The target is a polyketide cyclase / dehydrase and lipid transport protein from Betaproteobacteria.

Target sequence: MSPRFQFHREATAGIAASPQDLFAFLDDHRRLAAHMEKPSLMMAGAIMKITTDSQQGQAVGSWIRMEGRVLGIALSVEEVVRDYKPPVLKTWETRGEPHLLLIGPYRMGFELAPREGKTQLRVWIDYNLPSGLPGRWLGRLLGTVYADWCVTRMVRDPANVF

Starting binder sequence: QEALEEFLKKVLAMMAIFEAMMKEELEETPDDDDEESKRLRKRMRKALAKLDKVIAEVYRRLKELAQ

A model of the two together, with the target as the first chain:
């Protein structure tokens, strides 16, 4: 029996914030979509166009699409929310074939639990290598570092704010 | 032949992008106040060293094809 995703990385941190505030921080894709102000790590730092359906990634079945270009290479991914249980849990996964540099299809999530005056945050990603030959080679070489980077930033960014 | 050259050029471009991103990250986050961040930066430096070697090899292969 083969798992749906071959690779897994995760990170944890205790955050000095209420679960509600932390969830809102992590769930705010709208800052990126509305202004295109900061490159997403998942898009390799590209300036990206973000679009969503009417639920804006904040309900089960809601989708978010991100597109960008860097040095002539087109990047794109579409995500669909699978679990949405504020302030405890959100998960999402790719729909269709993503076009990213170092990883292929993935599912991600974060989970919050109260812990001794703080909120314990766990972020994970399950992923496969890209299907194309340049990406498959590069993903084998660099994919773990990239996945570690993604989950570590997700726990560190709120730690630096709260 | 031409397909291989185009493949290697794309590989170089993708590696250069990731290398630049890692270098920028290492310059922008110099403080090491948690173990996960320290471990990540160590992995990035190790990956950068490997990447230099791979880039040089791909470049050499491109020069051979362009003869």
């Amino acid at each position: 029996m083969s798992p749906r995703f071959q690779f897994h990385r995760e990170a944890t941190a205790g955050i000095a914030a209420s679960p509600q505030d932390l969830f809102a921080f992590l769930d705010d894709h709208r800052r990126l979509a509305a202004h295109m102000e900061k490159p997403s790590l998942m898009m390799a730092g590209a300036i990206m166009k973000i679009t969503t359906d009417s639920q804006q990634g904040q309900a089960v079945g809601s989708w978010i699409r991100m597109e960008g270009r860097v040095l002539g290479i087109a990047l794109s991914v579409e995500e669909v929310v699978r679990d949405y249980k504020p302030p405890v849990l959100k998960t999402w996964e790719t729909r269709g074939e993503p076009h990213l540099l170092l990883i292929g299809p993935y599912r991600m999530g974060f989970e919050l639990a109260p812990r001794e005056g703080k909120t314990q945050l766990r972020v994970w990603i399950d992923y496969n290598l890209p299907s194309g030959l340049p990406g498959r080679w590069l993903g084998r070489l660099l994919g773990t570092v990239y996945a570690d980077w993604c989950v570590t930033r997700m726990v560190r960014d709120p730690a630096n704010v709260f | 032949q031409e397909a291989l050259e185009e493949f290697l050029k794309k590989v170089l471009a993708m590696m250069a992008i990731f290398e630049a991103m890692m270098k920028e990250e290492l310059e922008e986050t110099p403080d090491d106040d948690d173990e996960e961040s320290k471990r990540l930066r160590k992995r990035m430096r190790k990956a950068l060293a490997k990447l230099d070697k791979v880039i040089a090899e791909v470049y050499r292969r491109l020069k051979e094809l362009a003869q």

The structures and binding effects described here are computed predictions, not experimental measurements.

Round 1 makes the substitution E36N in the binder's second helix, and predicted affinity increases. E36 rests against the target's A11, whereas N36 forms a hydrogen bond to the backbone of target T12. A short, neutral amide can both donate and accept hydrogen bonds, which probably suits this stretch of strand better than a longer, charged glutamate. The N36 design becomes the parent.

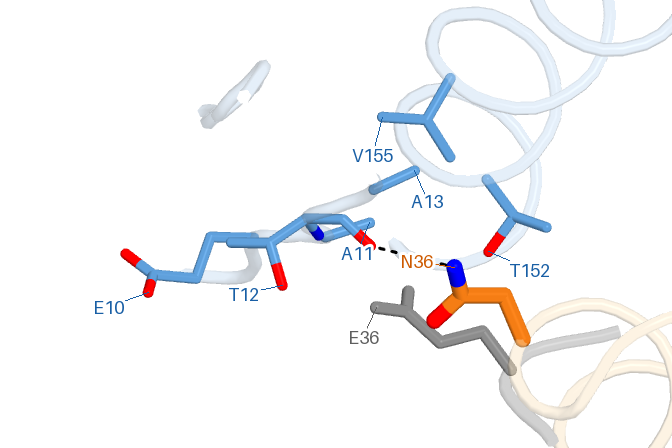
E36N near target A11 and T12, with the old side chain in gray, the new one in orange and target residues in blue. In every panel, a dashed line is a polar contact in that particular model; the description keeps to bonds found in a majority of the models.

Round 2 tries A47G, also in the second helix, and the modelled interaction is essentially unchanged. A47 only grazes target L142 and V145, and glycine makes no lasting contact. The methyl group seems to contribute little, and the parent is kept.

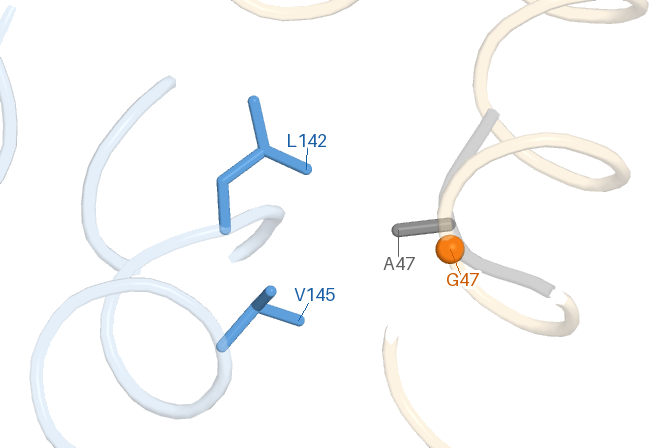
A47G beside target L142 and V145.

In round 3, L40Y in the second helix is predicted to weaken binding sharply. Leucine and tyrosine both lie against target D148, W149 and T152, but other contacts rearrange. Binder E25 loses a salt bridge to target R156, and binder F18 leaves target Y146 and W149, while the first helix gains contacts with target A44, I73 and L101. A plausible reading is that the larger, rigid ring fits poorly in the space leucine fills and disturbs its surroundings. L40 stays.

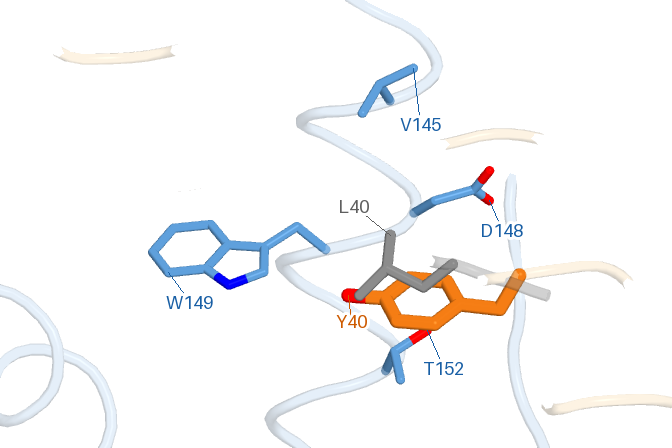
L40Y with target V145, D148, W149 and T152.

Round 4 turns to the first helix with K10R, which leaves predicted affinity about where it was. Both side chains are long and positively charged, and both merely brush target P134. Binder M14 picks up a contact with target I73, to no evident benefit, and the substitution is not kept.

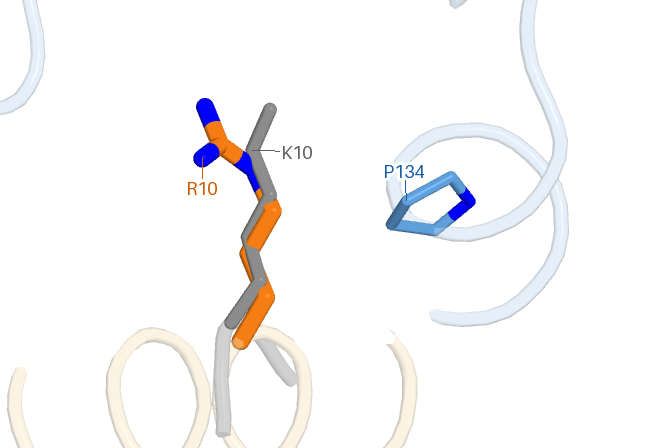
K10R next to target P134.

Round 5 tests F18M in the first helix, and the model finds the design about as likely to bind as the parent. F18 sits among target L102, L142, V145, Y146 and W149. Methionine holds on to just L102 and L142, while binder M14 again reaches target I73. A flexible hydrophobic side chain apparently serves as well as the ring, but with nothing gained, F18 remains.

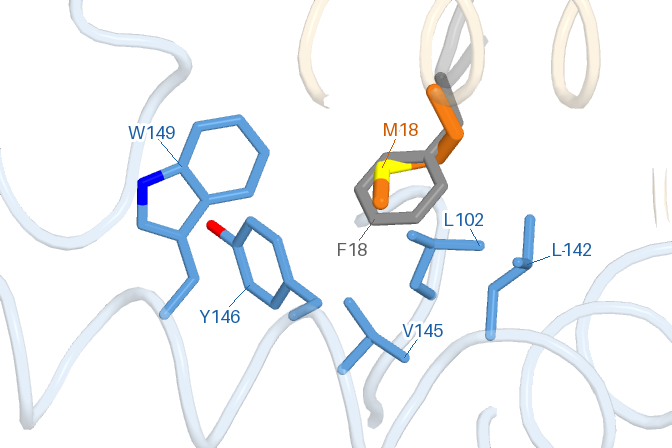
F18M among target L102, L142, V145, Y146 and W149.

Round 6 puts a smaller residue at the same position, F18V, with no appreciable effect on predicted binding. Valine also keeps target L102 and L142 and gives up the rest of phenylalanine's contacts. Elsewhere, binder M14 meets target I73 and binder R43 hydrogen-bonds to target T144. Taken together, the variants suggest that touching the target's leucines may be enough here, whatever the side chain's size. The parent stands.

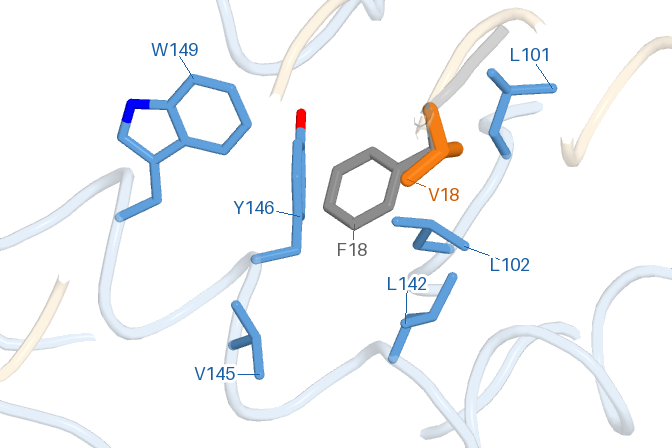
F18V with target L101, L102, L142, V145, Y146 and W149.

Round 7 brings T29D into the loop between the binder's helices and is expected neither to help nor to hurt. T29 skims target R156. Although aspartate could in principle pair with arginine, D29 makes no stable target contact. Other shifts, including new contacts from binder E24 to target P39 and the backbone of S40, bring no net gain, so T29 is retained.

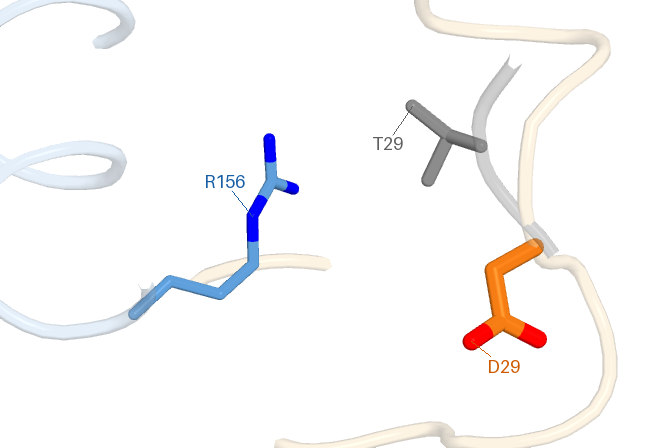
T29D near target R156.

With V11W in the first helix, round 8 yields a modelled interaction much like the parent's. Tryptophan keeps valine's contact with target P134 and extends to L138, and binder M44 gains target V145. However, binder F18 loses target Y146 and W149, and binder L51 loses target L142. The gains and losses may cancel, and the substitution is set aside.

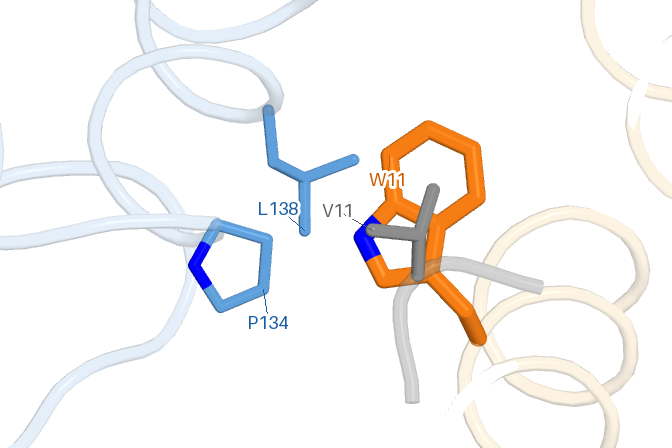
V11W beside target P134 and L138.

Round 9 introduces I17M in the first helix, and the modelled interaction gets stronger. I17 touches target V70, L71 and L101, while M17 keeps only V70 and L71. Its neighbors adjust: binder F18 moves from target Y146 and W149 to L101, binder M14 gains target I73, and binder M22 gains target V145. Unbranched, flexible methionine may let this hydrophobic face settle more comfortably. Some of these shifts also appear in neutral rounds, so no single contact clearly accounts for the gain. The design carrying N36 and M17 is now the parent.

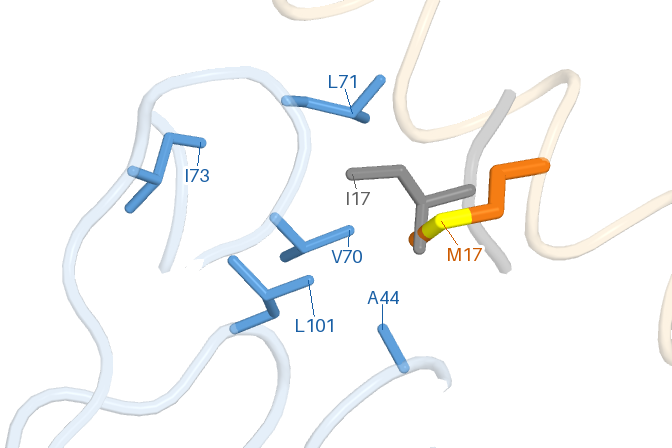
I17M among target A44, V70, L71, I73 and L101.

Round 10 places M21P in the first helix, a change that is expected to hurt. M21 lies against target W149, whereas proline has only a glancing contact with target L41. In the second helix, binder A47 and V54 also lose target V145 and L141, respectively. Proline lacks the backbone NH needed for helical hydrogen bonding, so the cost could reflect a distorted helix as well as the lost tryptophan contact. M21 is kept.

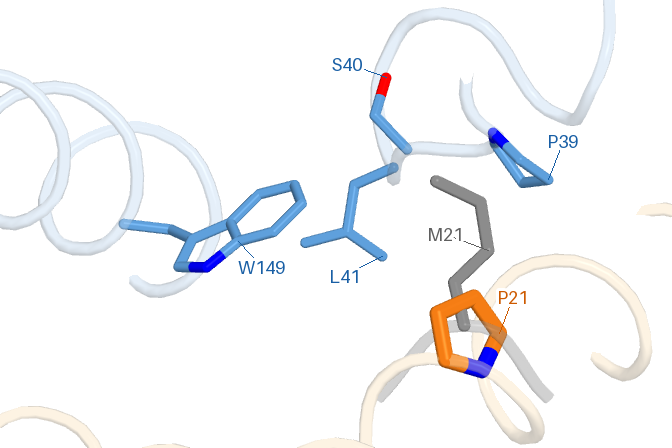
M21P with target P39, S40, L41 and W149.

In round 11, E28Y at the end of the first helix makes no real difference to predicted affinity. Neither glutamate nor tyrosine stays in contact with the target, so the added ring presumably has nothing to rest on. The parent carries on.

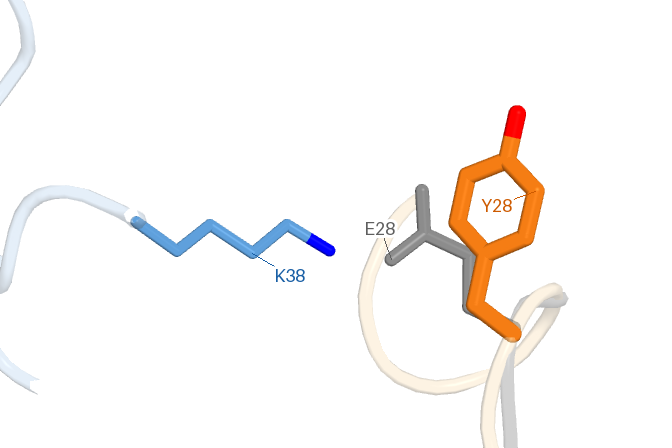
E28Y near target K38.

Round 12 makes E24A in the same helix, and by the model, binding is about equally likely. Position 24 has no persistent target contact in either the parent or the variant, so its charge appears dispensable. Binder L51 slips off target L141 without apparent cost. The substitution is not adopted.

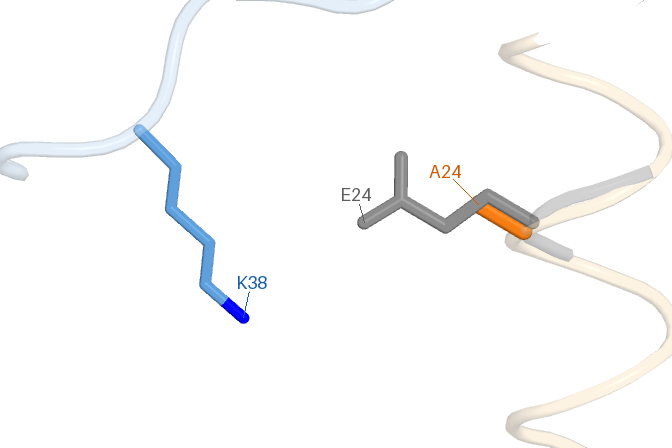
E24A near target K38.

Round 13 changes the adjacent residue with E25M, and predicted affinity decreases. E25 both leans on target W149 and forms a salt bridge with R156. Methionine keeps W149 and adds target M42, but cannot make the ion pair. The binder shifts its pose, gaining contacts with target L41, M42 and R153, while binder F7 loses target P134 and binder M14 loses target I73 and L138. The negative charge probably helps hold the whole helix in register, and E25 stays.

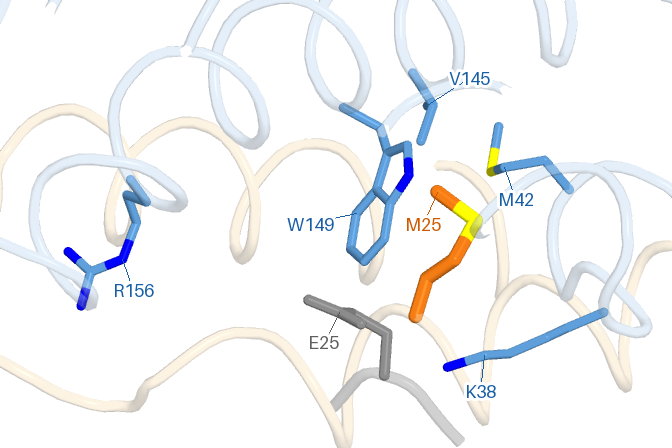
E25M with target K38, M42, V145, W149 and R156.

Round 14 tries L51F in the second helix, and the model rates the design less likely to bind. L51 touches target L141 and L142, while phenylalanine reaches only L142. Binder M15 loses target L138, and binder M22 and A47 lose target V145. New contacts with target E10, A11 and S40 evidently do not compensate. The bulky ring may unsettle the way both helices sit on this hydrophobic surface, and the parent is retained.

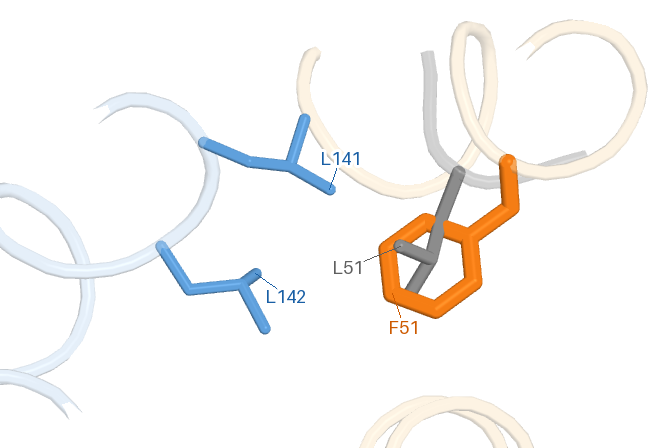
L51F against target L141 and L142.

Round 15 substitutes the same leucine with L51V, and predicted binding holds roughly steady. Valine likewise touches only target L142, so losing L141 is unlikely by itself to explain the phenylalanine result. Binder M15 and M22 again leave their partners, but this time find target L141 and L142, respectively. The site seems to accommodate a smaller side chain more readily than a larger one. With no improvement, L51 remains.

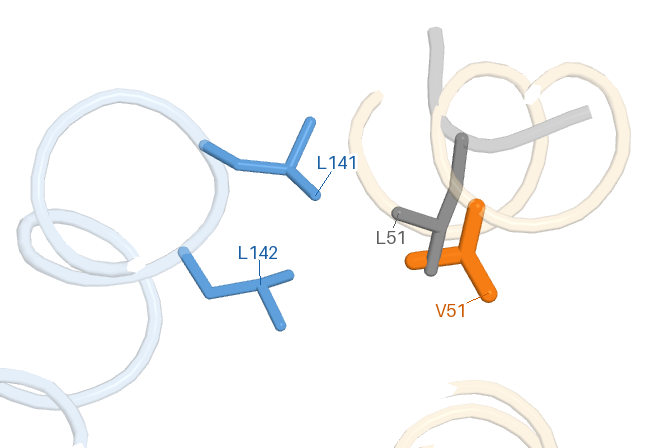
L51V against target L141 and L142.

Round 16 tests D33Q in the binder's loop, and the modelled interaction is neither stronger nor weaker. Aspartate forms a salt bridge with target R156 in the starting design, but in the present parent it only brushes that residue, as does glutamine. Removing the charge therefore seems to cost little. The parent is unchanged.

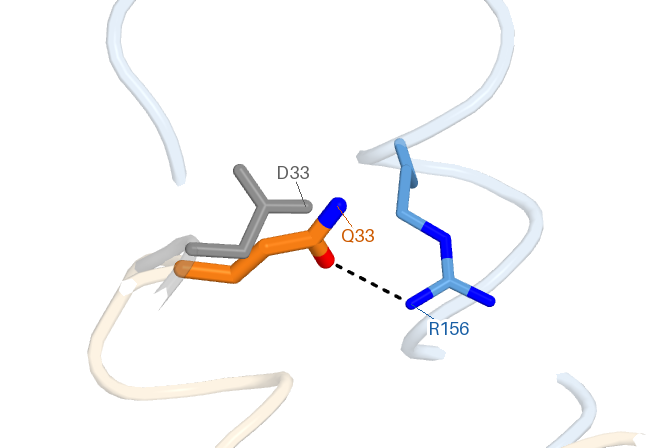
D33Q near target R156.

In round 17, A13S in the first helix is predicted to be neutral for binding. Both small side chains sit at the fringe of target L71, and the hydroxyl finds no hydrogen-bonding partner on the target. Binder A47 loses its contact with target V145, apparently harmlessly. A13 is kept.

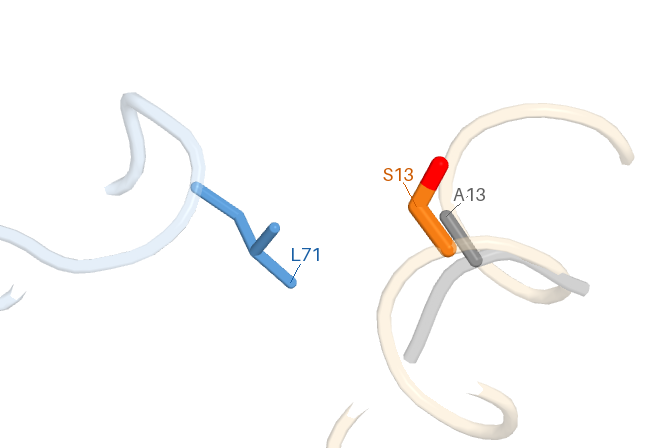
A13S beside target L71.

Round 18 makes K10Q in the first helix, and predicted affinity hardly moves. K10 has no lasting target contact in this parent, glutamine just grazes target I73, and binder A47 again leaves target V145. Since lysine, arginine and glutamine all fare alike, the position looks peripheral. The substitution is not carried forward.

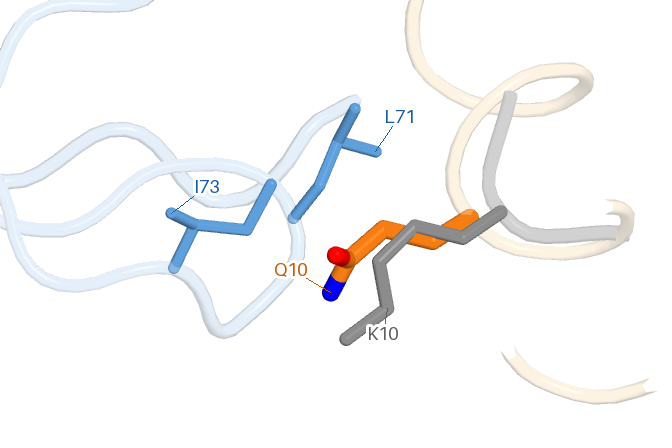
K10Q near target L71 and I73.

The best design overall is the parent from round 9, which carries E36N and I17M. It is predicted to bind much more strongly than the starting design, and its interface is modelled with confidence.

Final binder sequence: QEALEEFLKKVLAMMAMFEAMMKEELEETPDDDDENSKRLRKRMRKALAKLDKVIAEVYRRLKELAQ

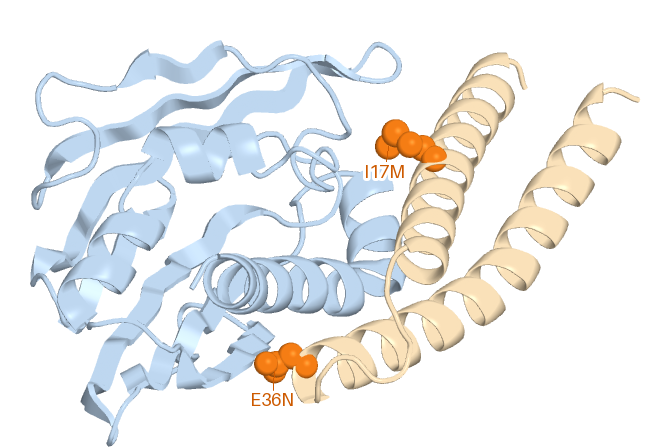
The final complex, with the target in pale blue, the binder in pale orange and the side chains changed by E36N and I17M as orange spheres.

For this target, the predictions favor a broad hydrophobic face spread over both binder helices. On the first, M14, M15, M17 and F18 cover target V70, L71, I73, L101, L102, L138 and L142, with binder F7 and V11 extending to target P134 and W137. Methionine is preferred to isoleucine at position 17, while position 18 accepts phenylalanine, methionine or valine. Binder M21, M22, L40 and M44 gather around target W149, and position 51 suits leucine or valine beside target L142. Several of these residues, including M14, M15, M22 and M44, are never substituted, so their importance is inferred from contacts alone.

Among polar residues, the predictions favor asparagine at binder position 36 for the backbone of target T12, and glutamate at 25 for target R156. Binder R43 also pairs with target D148, though it sits near the like-charged R9 and is untested. The substitutions tried at binder positions 10, 11, 13, 24, 28, 29, 33 and 47 offer no predicted gain. The changes to avoid, by the model, are a large aromatic at position 40 above all, then phenylalanine at 51, proline at 21 and a hydrophobic replacement for the charge at 25.